Binder mutations at the surface of a Microbacterium DUF1737 protein

The target is a DUF1737 domain-containing protein from Microbacterium. Its site is a set of strands bearing charged and hydrophobic side chains, bordered by loops and part of a helix.

Target sequence, possibly one domain of the protein: MPSSTVGFDDAKAANLEYKAAVADVQKHIFDGDWRVGEYGDVPDQCEGGYQFFLRRKLPEGFSFDGQGPQRMEQLRTWMSENGWQVEPAPTYGAGIDNIVIVAGKPDEKVSRLDVDLIPGVAAEGTVDVLELRATSTCEPGDAAALLEQLRGPLTAVPDDSGIPDLESPGATPLFERFDEG

Starting 70-residue minibinder: MRKLTDEEIKEIAREALEEAKEEIKEKGLDYLLVRVPFENGGRIHGITIYLLKNGKYDEESLERQIRNLR

Backbone model:
Amino acid sequence: MPSSTVGFDDAKAANLEYKAAVADVQKHIFDGDWRVGEYGDVPDQCEGGYQFFLRRKLPEGFSFDGQGPQRMEQLRTWMSENGWQVEPAPTYGAGIDNIVIVAGKPDEKVSRLDVDLIPGVAAEGTVDVLELRATSTCEPGDAAALLEQLRGPLTAVPDDSGIPDLESPGATPLFERFDEG
Amino acid sequence: MRKLTDEEIKEIAREALEEAKEEIKEKGLDYLLVRVPFENGGRIHGITIYLLKNGKYDEESLERQIRNLR
């Protein structure tokens, strides 16, 4: 049978649910404005449906004051205690500085969350860089059709003018970008 | 510790985009979100590129992401 057309309301609800789960982690790290990379409203294709992907970075000038690795251990423990399925840390090649938590919370629509810290080194004048990357669960539907509904024809690069540069985890996330300016 | 130039990072991205074009063809996709991890100065970084079936991608976003690695 052909899949049913995904309704706007179903996709919006799934989108908001995964963003809310990610927002809980963001609040635990830093309950303030985060730099927005990939916003997470564009449906990406997955097997039999669509999924969402977002990227968030801590703002410029943020610092764990040398406590980044300890803060990551505390975060890993908190996530384990708060319903996240935390995986063993990824193995990297020699000399890689990244400290990464990989986890999932599929009951809240997150198939994978990476919290990725590059610790700053004061002697080198480098700062902490923390990026959060999240992929939602794959929801049944037609990703291309949904994308056309949200952002127009698939022959042009989507217009991102409505995406905020900064967003706090307490803000109501955007899903539709109707207000072209 | 060796750091890549902006042009070397763009080369990595272009290679990933070429591989992604093959994936689009093989899977019959209309577009693909291309996630490009790479090592730079002993650290792993990532950029994300929307690649359309017609070969277009968001070059301004790519340039912005490369600038943000500094």
């Amino acid at each position: 049978m052909p899949s049913s057309t995904v309704g706007f309301d179903d996709a919006k609800a799934a989108n908001l649910e995964y963003k809310a789960a990610v927002a809980d982690v963001q609040k635990h790290i830093f309950d303030g404005d985060w730099r927005v990379g990939e916003y997470g409203d564009v449906p990406d294709q997955c097997e039999g449906g669509y999924q969402f992907f977002l990227r968030r970075k801590l703002p410029e000038g943020f610092s764990f004051d040398g406590q980044g690795p300890q803060r990551m251990e505390q975060l890993r423990t908190w996530m384990s205690e708060n319903g996240w399925q935390v995986e063993p840390a990824p193995t990297y090649g020699a000399g890689i500085d990244n400290i990464v938590i990989v986890a999932g919370k599929p009951d809240e629509k997150v198939s994978r969350l990476d919290v990725d810290l590059i610790p700053g080194v004061a002697a080198e004048g480098t700062v902490d860089v923390l990026e959060l990357r999240a992929t939602s669960t794959c929801e049944p539907g037609d990703a291309a059709a949904l994308l056309e509904q949200l952002r127009g024809p698939l022959t042009a690069v989507p217009d991102d003018s409505g995406i905020p540069d900064l967003e706090s985890p307490g803000a109501t996330p955007l899903f539709e970008r109707f207000d072209e300016g | 510790m060796r750091k890549l130039t902006d042009e070397e990072i763009k080369e990595i991205a272009r290679e990933a985009l070429e591989e992604a074009k093959e994936e689009i063809k093989e899977k019959g996709l209309d577009y693909l979100l291309v996630r490009v991890p790479f090592e730079n100065g002993g650290r792993i970084h990532g950029i994300t590129i929307y690649l359309l079936k017609n070969g277009k991608y968001d070059e301004e976003s790519l340039e912005r992401q490369i600038r943000n690695l500094r």

The binder meets this site with two strands, nearby loops and its second helix. All structures and outcomes here are predictions, with no affinity measurements behind them. Each trial mutates the binder and is compared with the baseline, the best design so far.

Trial 1, Asp30Thr/Arg43Leu/Leu52Gln, is predicted to diminish binding. In the baseline, Asp30 rests against target Ala144 and Leu154, Arg43 forms a salt bridge with target Asp97, and Leu52 covers target Ala156 and Val157. The variant cannot be placed reliably, but losing the charge pair and making a hydrophobic contact polar are plausible costs.

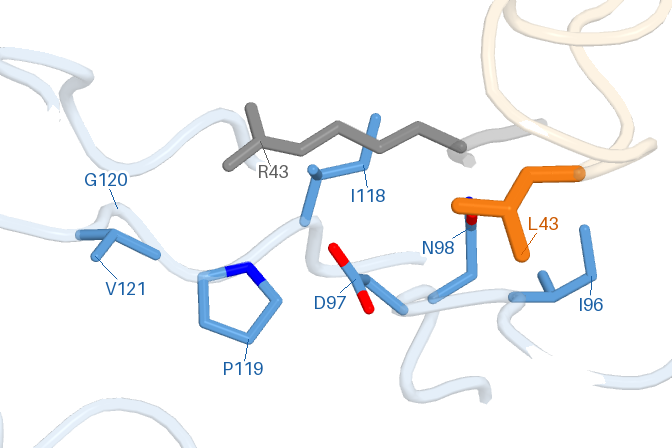
Arg43Leu overlaid on the baseline pose near target Asp97 and Ile118, with the old side chain gray, the new one orange and target residues blue. Only one of the repeated predictions is pictured each time, with dashes for its possible hydrogen bonds; the text counts only contacts that most of the models share.

Trial 2, Leu29Tyr/Asn68Pro, also diminishes predicted binding. Loop residue Leu29 only grazes target Gln45, and Asn68 in the second helix brushes target Arg35 and Lys57. No dependable bound arrangement emerges. Proline lacks a backbone amide hydrogen and may distort the helix end, although its effect is not isolated.

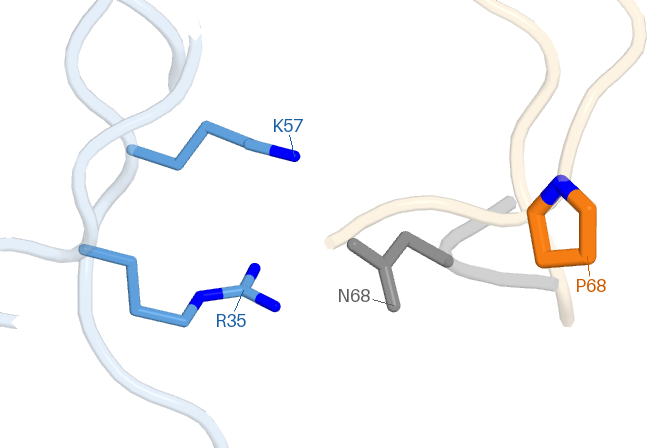
Asn68Pro beside target Arg35 and Lys57.

In trial 3, Leu29Tyr/Gly46Asp/Ile47Tyr is predicted to diminish binding. On the binder's second strand, the Gly46 backbone originally hydrogen-bonds to target Arg55, which Ile47 touches lightly. Larger side chains might disturb this stretch, but the variant's position is too uncertain to show a cause.

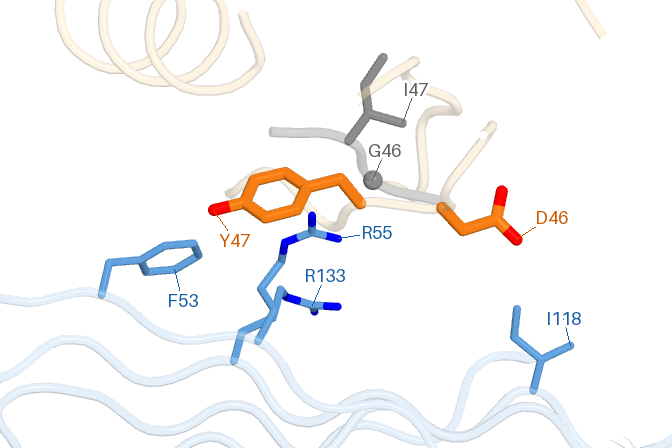
Gly46Asp/Ile47Tyr near target Phe53, Arg55 and Arg133.

Binding is expected to diminish with Tyr31Met/Arg43Met in trial 4. Tyr31, on the first strand, hydrogen-bonds to the backbone of target Pro43 and lies against target Ala144 and Leu147. The new contacts are unresolved, but methionine can reproduce neither the tyrosine hydroxyl nor the arginine charge.

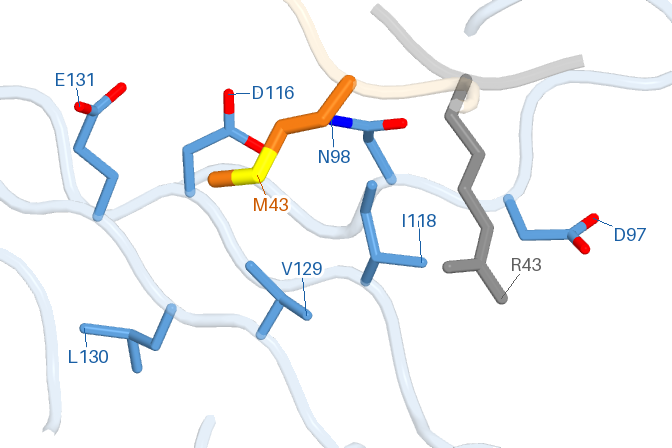
Arg43Met near target Asp97, Ile118 and Val129.

Trial 5, Asp30Glu/Asp58Ser, is predicted to boost binding, and both loop mutations enter the baseline. Glu30 keeps the contact with target Ala144 but not Leu154. Ser58 still meets target Val157 while removing a negative charge near target Asp160, and the backbone of binder Arg67 gains a hydrogen bond to target Arg35. Reduced repulsion is a reasonable explanation, though neither mutation is tested alone.

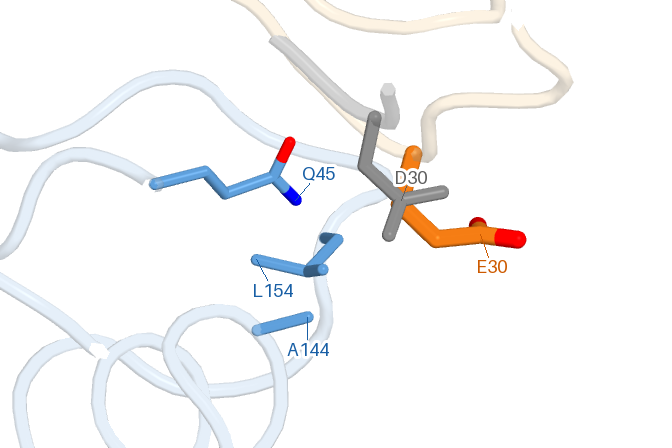
Asp30Glu with target Gln45, Ala144 and Leu154.

Trial 6, Tyr31Val/Leu52Ser/Asn68Arg, is predicted to diminish binding sharply. In the baseline, Tyr31 leans on the target helix, Leu52 spans target Thr155 to Val157, and Asn68 hydrogen-bonds to target Arg35, Val36 and Lys57. The variant has no trustworthy placement, perhaps because these separate attachments all change at once.

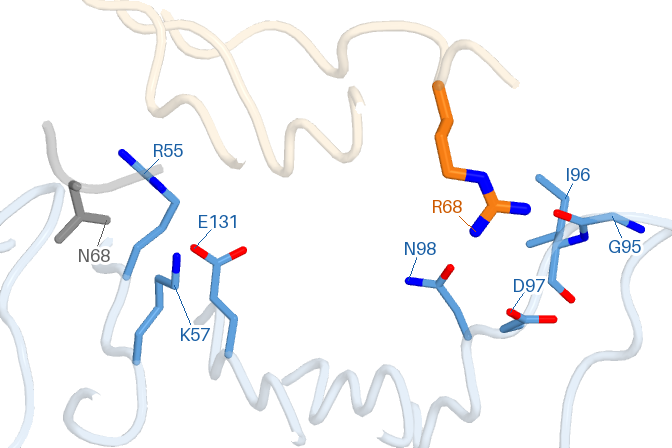
Asn68Arg overlaid on the baseline pose, with target Arg55, Lys57 and Glu131.

With Leu29Pro/Tyr50Asn/Tyr57Phe in trial 7, predicted binding diminishes greatly. Leu29 and Tyr57 make only glancing contacts beforehand, whereas Tyr50 on the second strand sits against target Val42 and Pro158. A small polar asparagine probably covers that hydrophobic patch poorly, but the new geometry is uncertain.

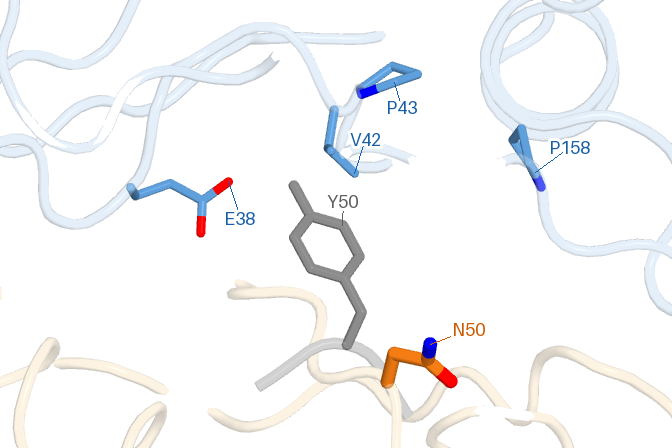
Tyr50Asn near target Val42, Pro43 and Pro158.

Trial 8, Tyr31Trp/Arg64Lys, is predicted to diminish binding. Trp31 retains the bond to target Pro43 and spreads over more of that loop, while neighboring binder Glu30 loses target Ala144. In the second helix, Lys64 keeps the salt bridge to target Asp165 and bonds to the target backbone at Val36 and Pro164, but no longer Gly37. Arginine's branched head may suit this cluster of carbonyls better than a single amine does.

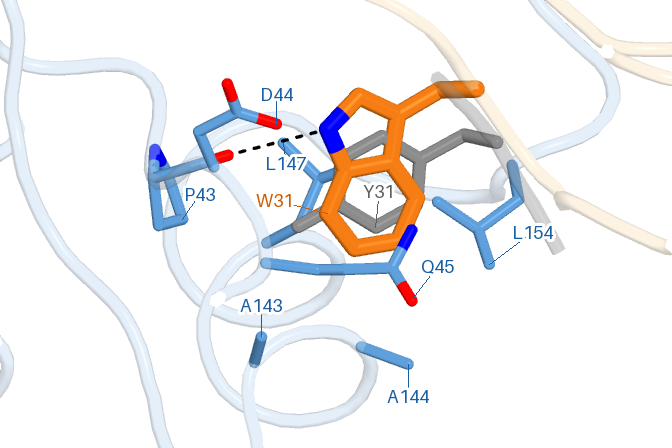
Tyr31Trp among target Pro43, Asp44, Ala144 and Leu147.

In trial 9, Ile47Asn/Gln65Phe strongly diminishes computed binding. Ile47 has no persistent target partner in the baseline, while helix residue Gln65 hydrogen-bonds to target Arg55. Phenylalanine cannot make that bond, and asparagine may support the strand less well than isoleucine. Without a reliable complex, both remain inferences.

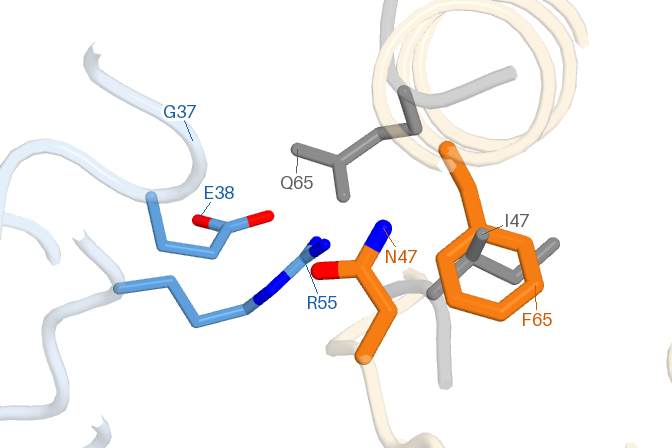
Ile47Asn/Gln65Phe with target Gly37, Glu38 and Arg55.

Trial 10, Ile47Arg/Leu52Val, is also predicted to diminish binding greatly. The variant's contacts cannot be assigned. Valine may be too short to cover target Ala156 and Val157 as leucine does, and arginine could disrupt a role of Ile47 in the binder's own fold.

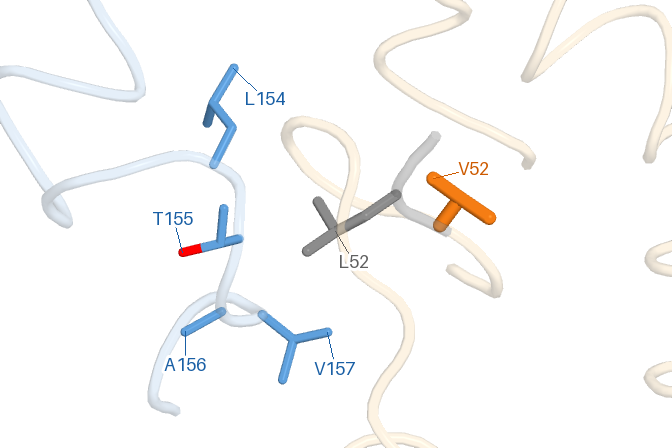
Leu52Val overlaid on the baseline pose beside target Leu154 to Val157.

Tyr57Val/Gln65Asn, in trial 11, is expected to diminish binding. Either residue at binder position 57 just skims target Val157. Asn65, one methylene shorter than glutamine, loses the hydrogen bond to target Arg55, and binder Arg64 loses its bond to target Gly37. Reach seems to matter here, and new bonds to target Asp97 and Asn98 apparently do not compensate.

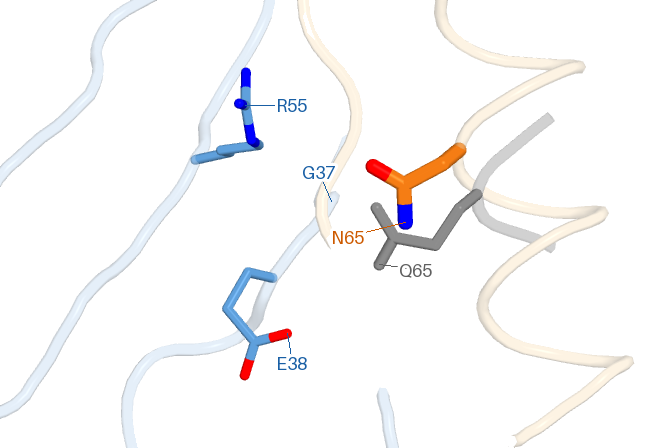
Gln65Asn near target Gly37, Glu38 and Arg55.

Trial 12, Leu33Tyr/Glu39Leu/Leu52Ile, is predicted to diminish binding. On the first strand, Tyr33 adds contacts with target Glu38 and Val42, and Leu39 sits more firmly on target Ile96. Ile52 keeps target Ala156 but trades Thr155 and Val157 for Leu154 and Pro158. Binder Arg67 loses its bond to target Arg35, yet the contacts overall do not clearly explain the decline.

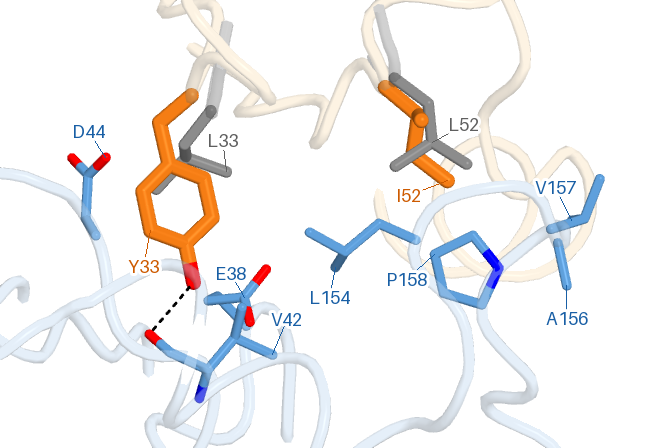
Leu33Tyr/Leu52Ile with target Glu38, Val42, Asp44, Ala156 and Pro158.

Predicted binding diminishes with Leu29His/Arg67Ser in trial 13. His29 turns a faint contact with target Gln45 into a hydrogen bond. Ser67 preserves its backbone bond to target Arg35, but binder Asn68 loses its own. Serine favors helices less than arginine does and may loosen this end of the binder.

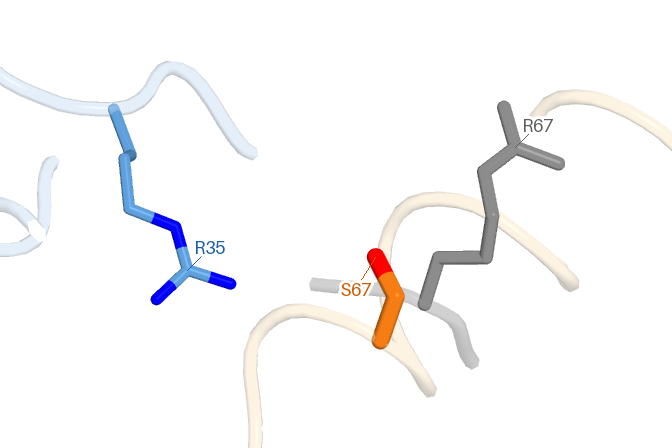
Arg67Ser beside target Arg35.

Trial 14, His45Glu/Gly46Glu/Glu60Lys, is predicted to boost binding, and all three mutations carry forward. Where His45 has no lasting partner, Glu45 forms a salt bridge with target Lys57. Glu46 keeps the backbone bond to target Arg55 and adds a salt bridge to it, while Lys60 brings a previously unengaged helix position against target Ser161. Matching the basic target strand with acidic side chains is the likely benefit, although the contributions are not separated.

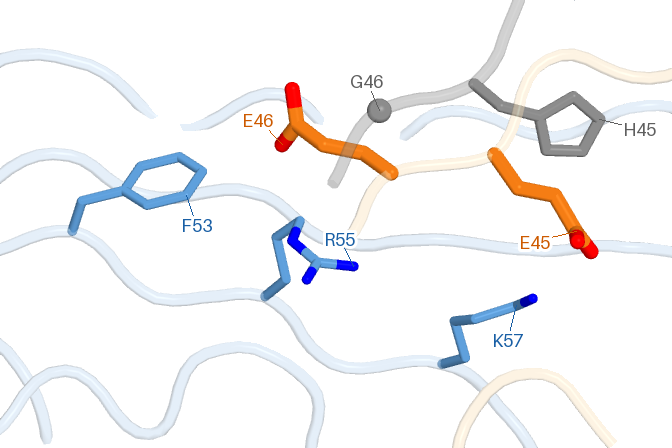
His45Glu/Gly46Glu facing target Phe53, Arg55 and Lys57.

In trial 15, Tyr31Phe/Asn68Arg is predicted to diminish binding sharply. Phe31 maintains the ring contacts but lacks the hydroxyl that bonds to target Pro43. Arg68 gains bonds to target Gly37, Pro164 and Asp165, partners also used by binder Arg64, and the salt bridge from binder Arg35 to target Asp44 disappears. The missing hydroxyl or crowding between arginines could be responsible, but the contacts do not readily account for so large a drop.

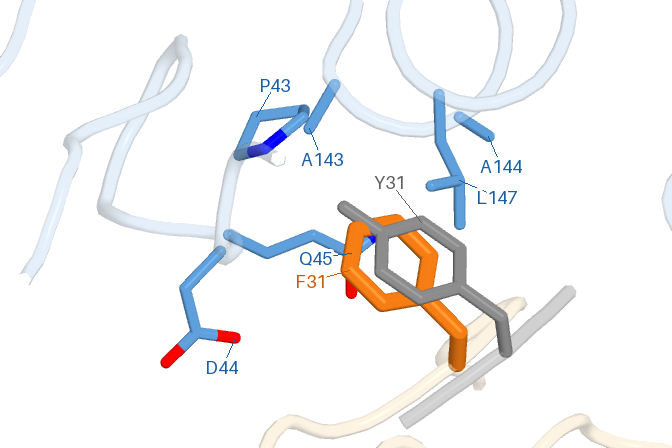
Tyr31Phe among target Pro43, Gln45, Ala144 and Leu147.

Trial 16, Arg43Gly/Asn54His, is predicted to boost binding and becomes the baseline. Gly43 gives up arginine's packing against target Ile118 and Val129, and loop residue His54 drops the bond to target Thr155. Elsewhere, binder Tyr31 gains a bond to the backbone of target Ala143, and binder Leu33 shifts from target Asp44 to Phe53. The local losses do not explain the gain, which may reflect a better seating of the whole binder.

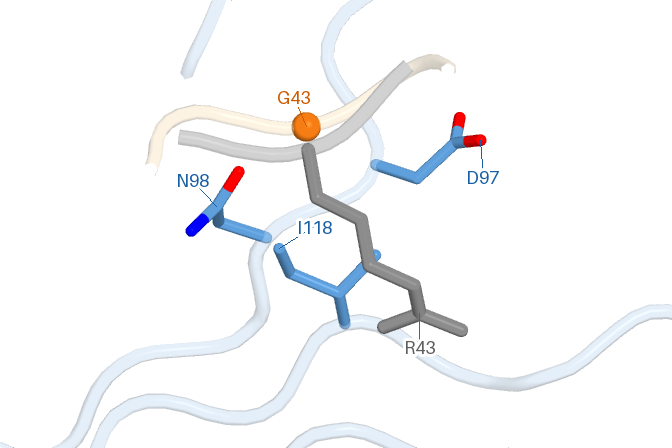
Arg43Gly near target Asp97, Asn98 and Ile118, with the earlier binder overlaid on the new pose.

The best design, from trial 16, carries Asp30Glu/Arg43Gly/His45Glu/Gly46Glu/Asn54His/Asp58Ser/Glu60Lys. Together these mutations are predicted to boost binding greatly over the start, and the interface is modelled with confidence.

Final sequence: MRKLTDEEIKEIAREALEEAKEEIKEKGLEYLLVRVPFENGGGIEEITIYLLKHGKYSEKSLERQIRNLR

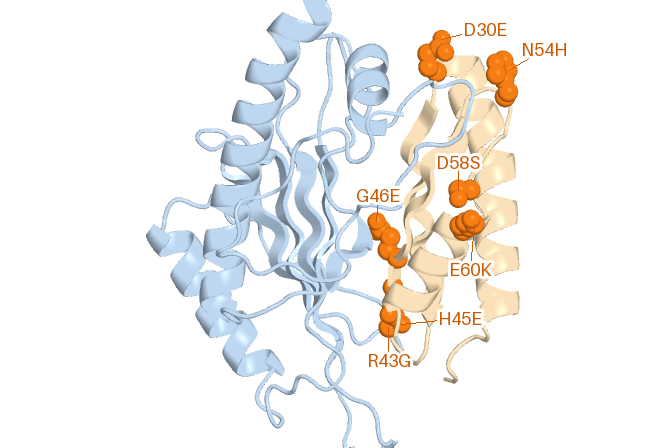
The final complex, with the target pale blue, the binder pale orange and side chains that differ from the start as orange spheres.

The predictions favor a binder that offers glutamates at positions 45 and 46 to the target's basic residues; in the final model they pair with target Lys57 and Arg133, respectively. Around them, they favor Tyr31 for both ring and hydroxyl, Tyr50 against target Val42 and Pro158, and Leu52 against target Ala156 and Val157. Binder Ile44, never varied, covers target Tyr92 and Ile96. In the second helix, Arg64, Gln65 and Asn68 supply polar groups of suitable reach for the target backbone at Val36 and Gly37 and for target Arg55 and Asp165.

The predictions disfavor an acidic residue at binder position 58 near target Asp160, replacements for Tyr31, Ile47 or Leu52, a shorter or aromatic residue at 65, and proline or arginine at 68. Each preference is inferred from mutations made in combination, and added contacts alone are a poor guide to stronger predicted binding.